# Side-chain substitutions in a minibinder against a MaoC family dehydratase

The target was a bacterial MaoC family dehydratase.

Target sequence: MDSLLNYQYREDFHFTQDHVILFSEASGDTNPIHLDDKYASNTIFKQKIIHGFLGGSIFSKILGTNFPGEGTIYLKQTLSFKRPMYINTTYTAIVDVLEIDENKSRAKISTNILDTNGNIVITGEALVQHTIFKKNKV

Starting binder sequence: NEPDWEELIIEALESGDADRMRDVLREMLAAGLFNGSWEDPPYDENDPASMIKALRQILQVFRQ

The predicted pose of the binder on its target:
């Protein structure tokens, strides 16, 4: 079995206003900057921005459904928000396996979102546990 | 390679210096932190209250 050290997963994605509304309802984050066109038009952004944590939720989707996928236990996550995100706009999520602890079946994973210009929008790091990181048995 | 934008915003706001606030907003605009142009920025460069409002709104991005 090949080492997963330095393995990279990438995914292009976007959020719609319906996704923002669902997240606002689920989380209770009803800040008008995310929901109210008139309010947002009077800000420096001149339009609504999406919740930073909705943006960060893509890492939960990736780690839980794509890589490592089903069976992932999500232990820790750090997030730094560097730029606003907008609806109906393409972003790229990138996760990189930085370190593997085979004895605990854990990995430290770099988690980033870039815009189409290559600017960092969200940066951070996850610690996850999954059997795919397990020490090979003889 | 990016400046510490949060620190620059806080320092500009604490200074109360309109020229300092304008410089920071122009740097952020050039770096693409928000949409706009040099000729038509999304804040009034001649109104310190407009610049303070803009800086505080951008600061919220980092404090999500």
């Amino acid at each position: 079995m090949d080492s997963l050290l330095n393995y990279q997963y990438r995914e292009d994605f976007h959020f719609t206003q319906d996704h923002v509304i669902l997240f606002s309802e689920a989380s209770g984050d009803t800040n008008p900057i995310h929901l109210d066109d008139k309010y947002a038009s009077n800000t420096i952004f001149k339009q609504k921005i999406i919740h930073g944590f909705l943006g960060g939720s893509i890492f939960s989707k990736i780690l839980g459904t794509n890589f490592p996928g089903e069976g992932t236990i999500y232990l820790k996550q750090t997030l730094s928000f560097k730029r606003p995100m907008y609806i109906n706009t393409t972003y790229t999520a990138i996760v990189d396996v930085l370190e593997i602890d085979e004895n605990k079946s854990r990995a430290k994973i770099s988690t980033n979102i870039l815009d189409t210009n290559g600017n960092i929008v969200i940066t951070g790091e996850a610690l996850v546990q999954h059997t795919i990181f397990k020490k090979n048995k003889v | 390679n990016e400046p510490d934008w949060e620190e620059l915003i806080i320092e500009a706001l604490e200074s109360g210096d309109a020229d300092r606030m304008r410089d920071v907003l122009r740097e952020m605009l050039a770096a693409g932190l928000f949409n706009g142009s040099w000729e038509d920025p999304p804040y009034d460069e001649n109104d310190p209250a407009s610049m303070i409002k803009a800086l505080r709104q951008i600061l919220q991005v980092f404090r999500q």

All structures and binding outcomes described here were predicted by computation, and none was measured in an experiment.

## 1. Mutant A31I + N35D

The double mutant A31I + N35D scored below the starting design, which remained the baseline, the best design so far. Binder A31, in helix 2, had made a backbone hydrogen bond to target R83, while the binder's loop residue N35 had only grazed target I44, Q47 and Y86. The mutant could not be placed reliably on the target, so its contacts offered no explanation.

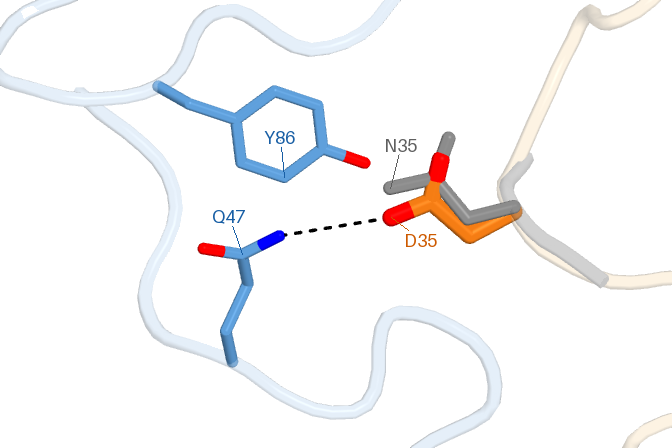
N35D near target Q47 and Y86, with the old side chain in gray, the new one in orange and target residues in blue. In every panel, a dashed line is a polar contact in that particular model; some don't hold up in repeat predictions, and the text doesn't count them.

## 2. Mutant G32E

G32E left predicted binding about the same and was not kept. The binder's loop glycine had hydrogen-bonded through its backbone to target R83, whereas the glutamate bonded to target N117. One polar contact may simply have compensated for the other.

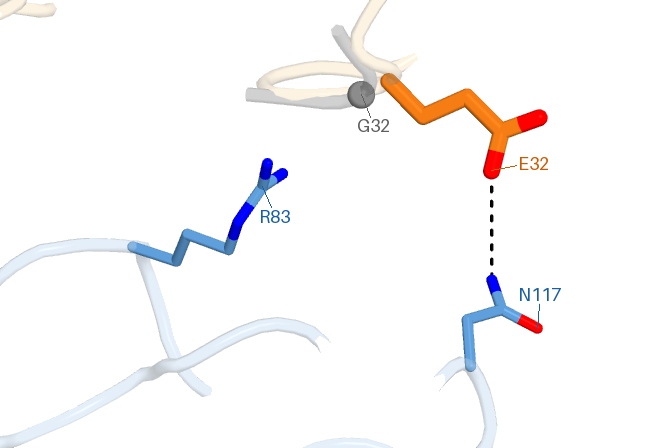
G32E with target R83 and N117.

## 3. Mutant N35P

N35P was predicted to bind more tightly and became the baseline. Where the asparagine had skimmed the surface, the proline rested against target F45 and K46. Its nonpolar ring suits both an aromatic neighbor and the hydrocarbon stem of a lysine. Proline also restricts the backbone, which may have steadied this binder loop.

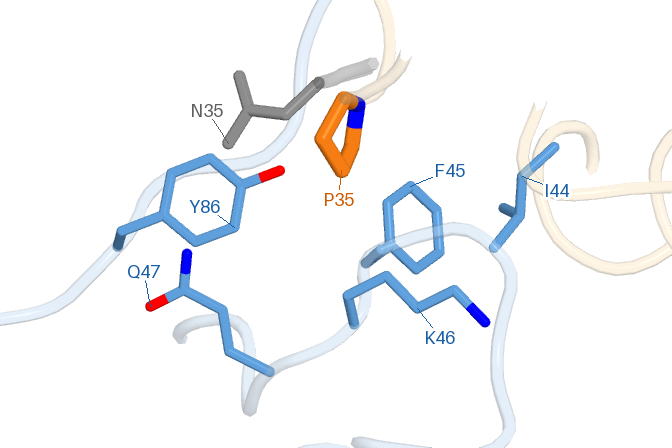
N35P with target I44, F45, K46, Q47 and Y86.

## 4. Mutant P42W

P42W was predicted to destabilize the complex and was dropped. This binder loop proline had lain against target I44 and K46, but tryptophan retained only K46. Although binder Q64 gained packing with target G52, the larger ring apparently gave up a more useful hydrophobic contact at target I44.

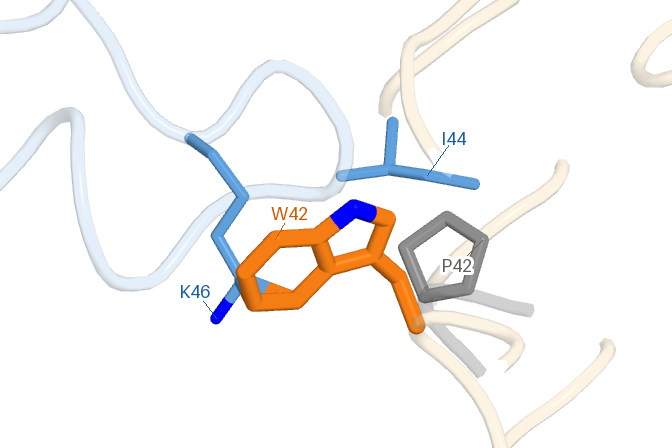
P42W beside target I44 and K46.

## 5. Mutant K53N + F62D

Together, K53N + F62D were expected to hurt binding, and neither was retained. In binder helix 3, K53 had been at the edge of contact with target N42, and F62 had leaned on target K82. Aspartate might seem a natural partner for lysine, but it removes the ring that can cover the lysine's hydrocarbon portion. That explanation remained tentative, because the mutant had no dependable binding geometry and both positions changed at once.

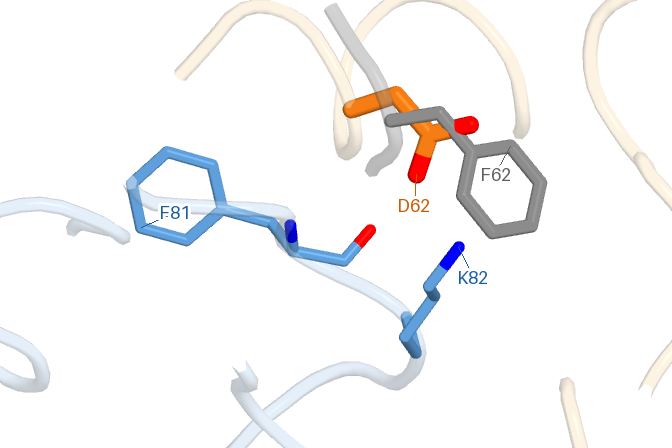
F62D with target F81 and K82.

## 6. Mutant W38E + I58L

W38E + I58L scored far above the baseline, and both mutations were carried forward with N35P. In binder helix 3, I58 had contacted target I44, while leucine reached both I44 and F45. Leucine branches farther from the backbone, which may have fitted this hydrophobic patch better, and it generally favors helices.

Binder loop position 38 made no lasting target contact as either tryptophan or glutamate. The contacts therefore pointed toward I58L, but an indirect contribution from W38E could not be excluded.

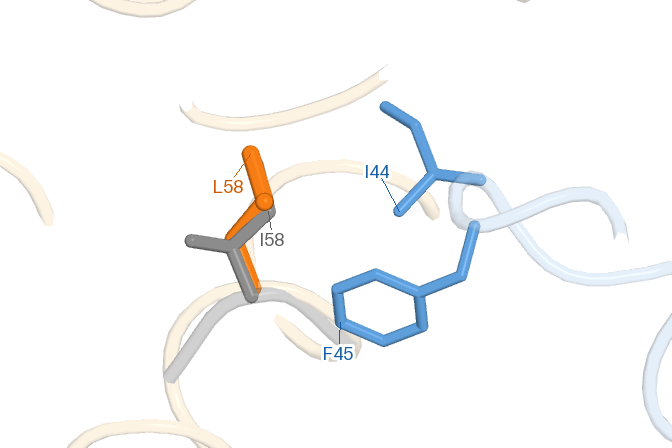
I58L beside target I44 and F45.

## 7. Mutant Q57F + Q64L

With Q57F + Q64L, the design was predicted to bind much more weakly, so the baseline stood. Binder Q57 had sat against target T43 and hydrogen-bonded to the backbone of target I44. The binder's terminal Q64 had bonded to the backbone of target G52 and touched target F81. Neither new side chain can form such hydrogen bonds, a plausible cause of the loss, although the mutant's placement was too uncertain to confirm it.

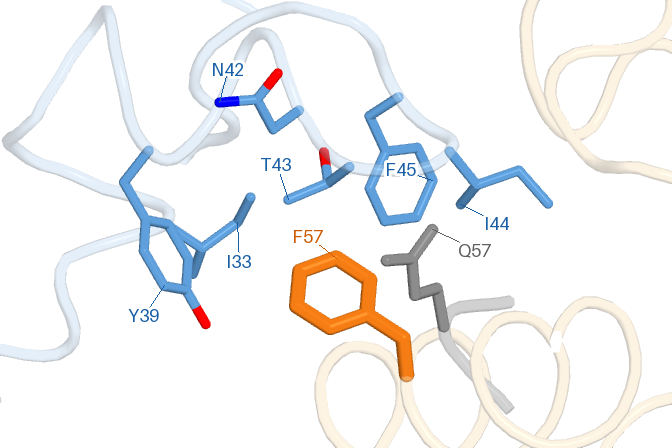
Q57F among target I33, Y39, N42, T43, I44 and F45.

## 8. Mutant F62M + Q64I

F62M + Q64I scored far below the baseline and was discarded. Methionine only brushed target F81 and K82, where phenylalanine had packed against K82. Isoleucine found target F53 but lacked the glutamine's hydrogen bond to target G52 and its contact with F81. Binder V61 also lost contact with target R83. The binder's C-terminal end seemed to have loosened, though the cost could not be divided between the mutations.

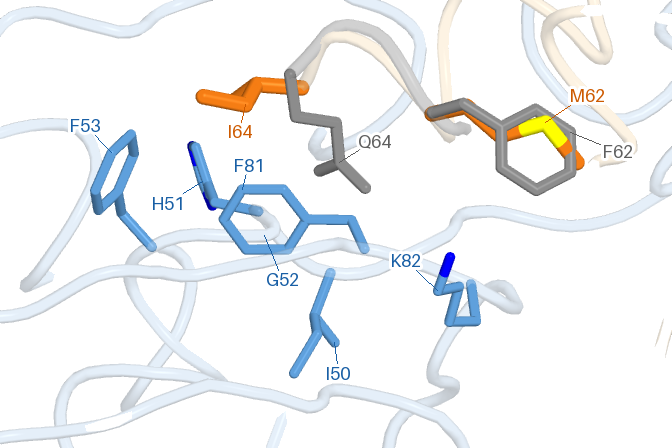
F62M + Q64I with target I50, H51, G52, F53, F81 and K82.

## 9. Mutant P42V + Q57R

The pair P42V + Q57R was predicted to destabilize the complex greatly and was set aside. Both original binder residues had engaged target I44, P42 through packing and Q57 through a hydrogen bond to its backbone. No trustworthy arrangement emerged for the mutant. The long, positively charged arginine may have suited that backbone site poorly, but valine could also have altered the binder loop.

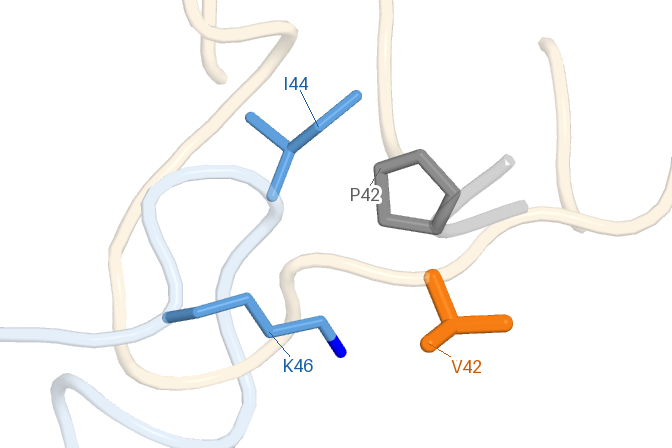
P42V with target I44 and K46, the mutant superimposed on the baseline's pose.

## 10. Mutant F62W

F62W was expected to hurt binding, so phenylalanine stayed in binder helix 3. Tryptophan preserved the packing with target K82 and added a hydrogen bond to the backbone of target F81. These contacts did not explain the result, and they showed that an added hydrogen bond need not improve a design.

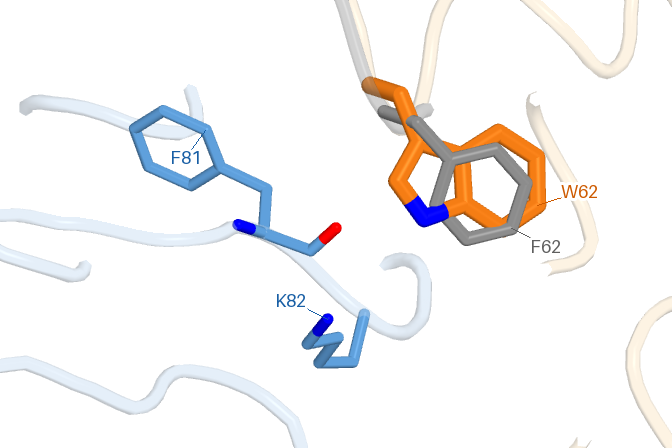
F62W beside target F81 and K82.

## 11. Mutant F34V + Q64W

F34V + Q64W was predicted to bind far more weakly and was not adopted. Valine maintained the binder loop's contact with target I44, which binder P35 now touched as well. Tryptophan spread across target H34, F53 and F81 but lost the hydrogen bond to target G52. Broader packing may have been a poor substitute for that bond, in line with the earlier mutants at binder position 64, although the smaller side chain introduced by F34V could also have mattered.

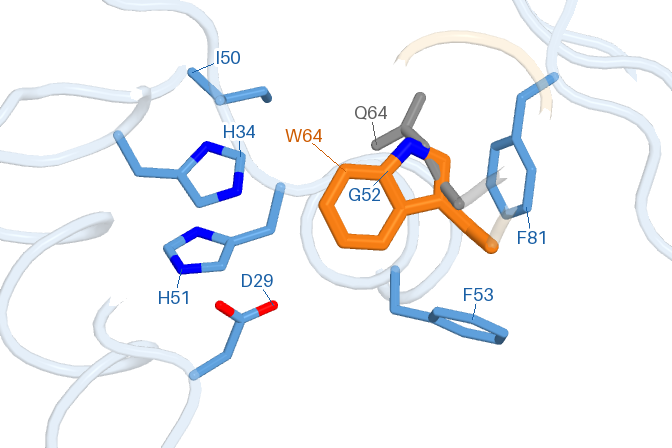
Q64W among target D29, H34, I50, H51, G52, F53 and F81.

## 12. Mutant A31P

A31P scored below the baseline, and alanine was retained. The backbone hydrogen bond to target R83 survived, so the contacts gave no reason for the decline. Proline lacks an amide hydrogen and may have strained binder helix 2. The isoleucine tried here earlier is also less helix-favoring than alanine.

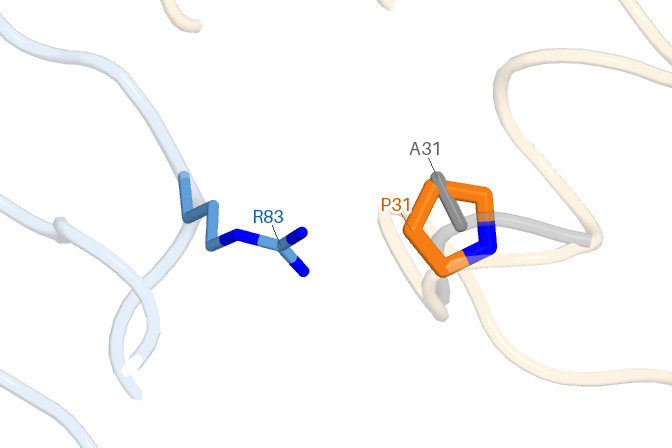
A31P next to target R83.

## 13. Mutant Q57S

For Q57S, the prediction was weaker binding, and the baseline was unchanged. Serine made only glancing contact with target T43, I44 and F45, losing the glutamine's packing with T43 and hydrogen bond to the I44 backbone. Polarity alone seemed insufficient, probably because serine was too short to reach from binder helix 3.

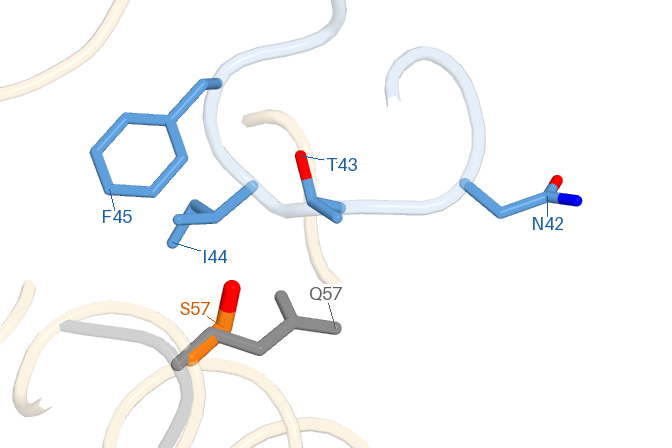
Q57S with target N42, T43, I44 and F45.

## 14. Mutant F34M

F34M was predicted to destabilize the complex and was not kept. The flexible methionine scarcely reached target I44, against which the aromatic ring had rested. Binder G32 also lost its hydrogen bond to target R83, and binder L58 its contact with target F45. In return, binder P35 and Q57 gained packing with target I44, and binder K53 bonded to the backbone of target N42. The spread of these changes suggested that phenylalanine helped seat the surrounding interface.

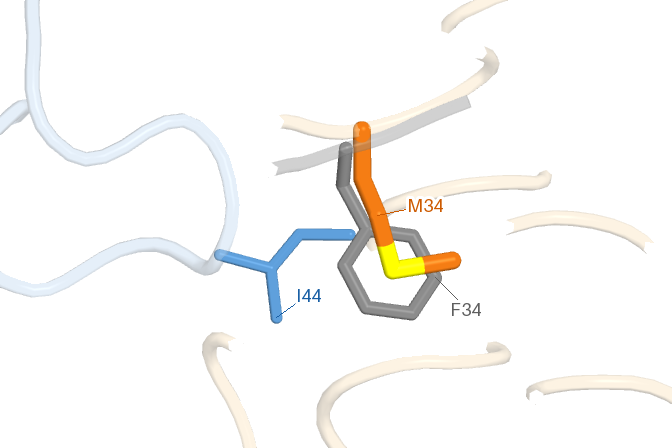
F34M beside target I44.

## 15. Mutant L33F

L33F scored about level with the baseline, which kept its leucine. Either side chain in this binder loop lay against target R83, although with phenylalanine the backbone hydrogen bond from binder G32 to that arginine disappeared. The larger ring offered no evident advantage.

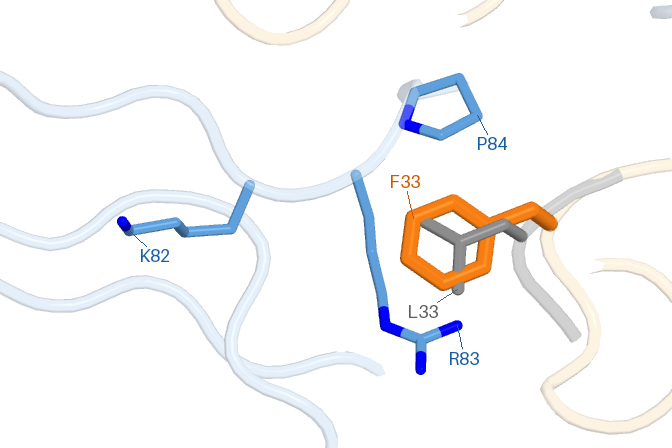
L33F with target K82, R83 and P84.

## 16. Mutant Q57D

Q57D was predicted to stabilize the complex and joined the baseline. Aspartate preserved the contact with target T43 and the hydrogen bond to the backbone of target I44, and it added packing with I44. Binder K53 also gained a hydrogen bond to the backbone of target N42. A carboxylate is a good acceptor for a backbone amide, and aspartate, shorter than glutamine but longer than serine, may have let helix 3 settle closer to this target loop.

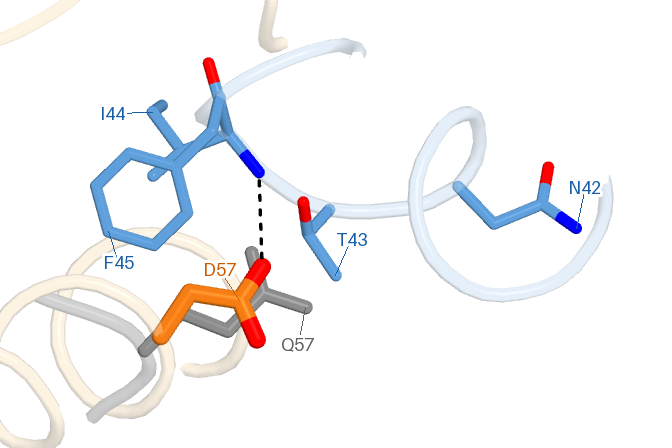
Q57D with target N42, T43, I44 and F45.

## 17. Mutant L33F

L33F, now made on the baseline containing Q57D, again left predicted binding essentially unchanged and was not retained. Contact with target R83 persisted at the mutated position. Elsewhere, binder G32 lost its bond to target R83, binder P42 its contact with target K46, and binder Y43 its contact with target I44. Why these losses cost so little was unclear.

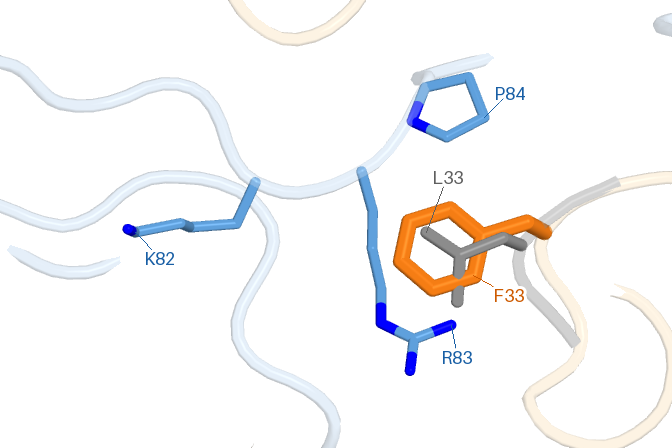
L33F near target K82, R83 and P84.

## The resulting design and the target's preferences

The best design carried N35P + W38E + Q57D + I58L. It scored far above the start, and its interface was predicted with confidence.

Final binder sequence: NEPDWEELIIEALESGDADRMRDVLREMLAAGLFPGSEEDPPYDENDPASMIKALRDLLQVFRQ

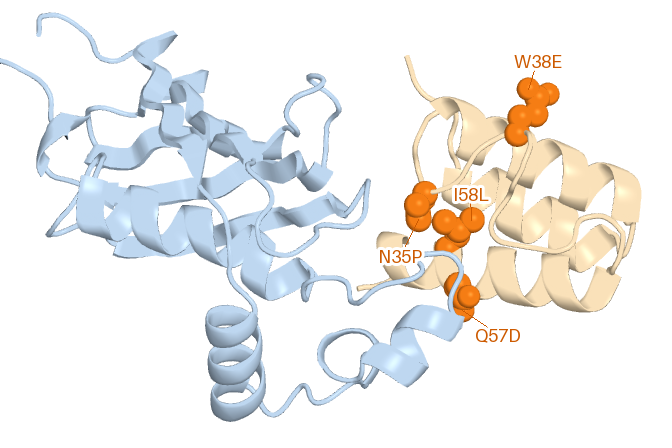
The whole final complex, with the target in pale blue, the binder in pale orange and side chains that differ from the start as orange spheres.

The predictions favored close nonpolar packing around target I44, F45 and K46. The binder supplied it with an aromatic ring at 34, prolines at 35 and 42, and leucine at 58, supported by Y43, A54 and V61. The leucine was tested only alongside glutamate at 38, which had no steady contact with the target. Along target F81 to P84, binder F62 lay against K82, while binder E2 formed a salt bridge with R83 and binder residues 31 to 33 added backbone hydrogen bonds and packing to the same arginine. Alanine was preferred at binder position 31 and phenylalanine at 62, whereas 32 tolerated glutamate and 33 phenylalanine.

The predictions also favored polar side chains able to reach the target's backbone: aspartate, ahead of glutamine, at binder position 57, and probably glutamine at 64. They argued against proline at 31, methionine at 34, serine at 57 and tryptophan at 42 or 62. On the less direct evidence of double mutants, they also disfavored bulky residues at 57 and hydrophobic ones at 64.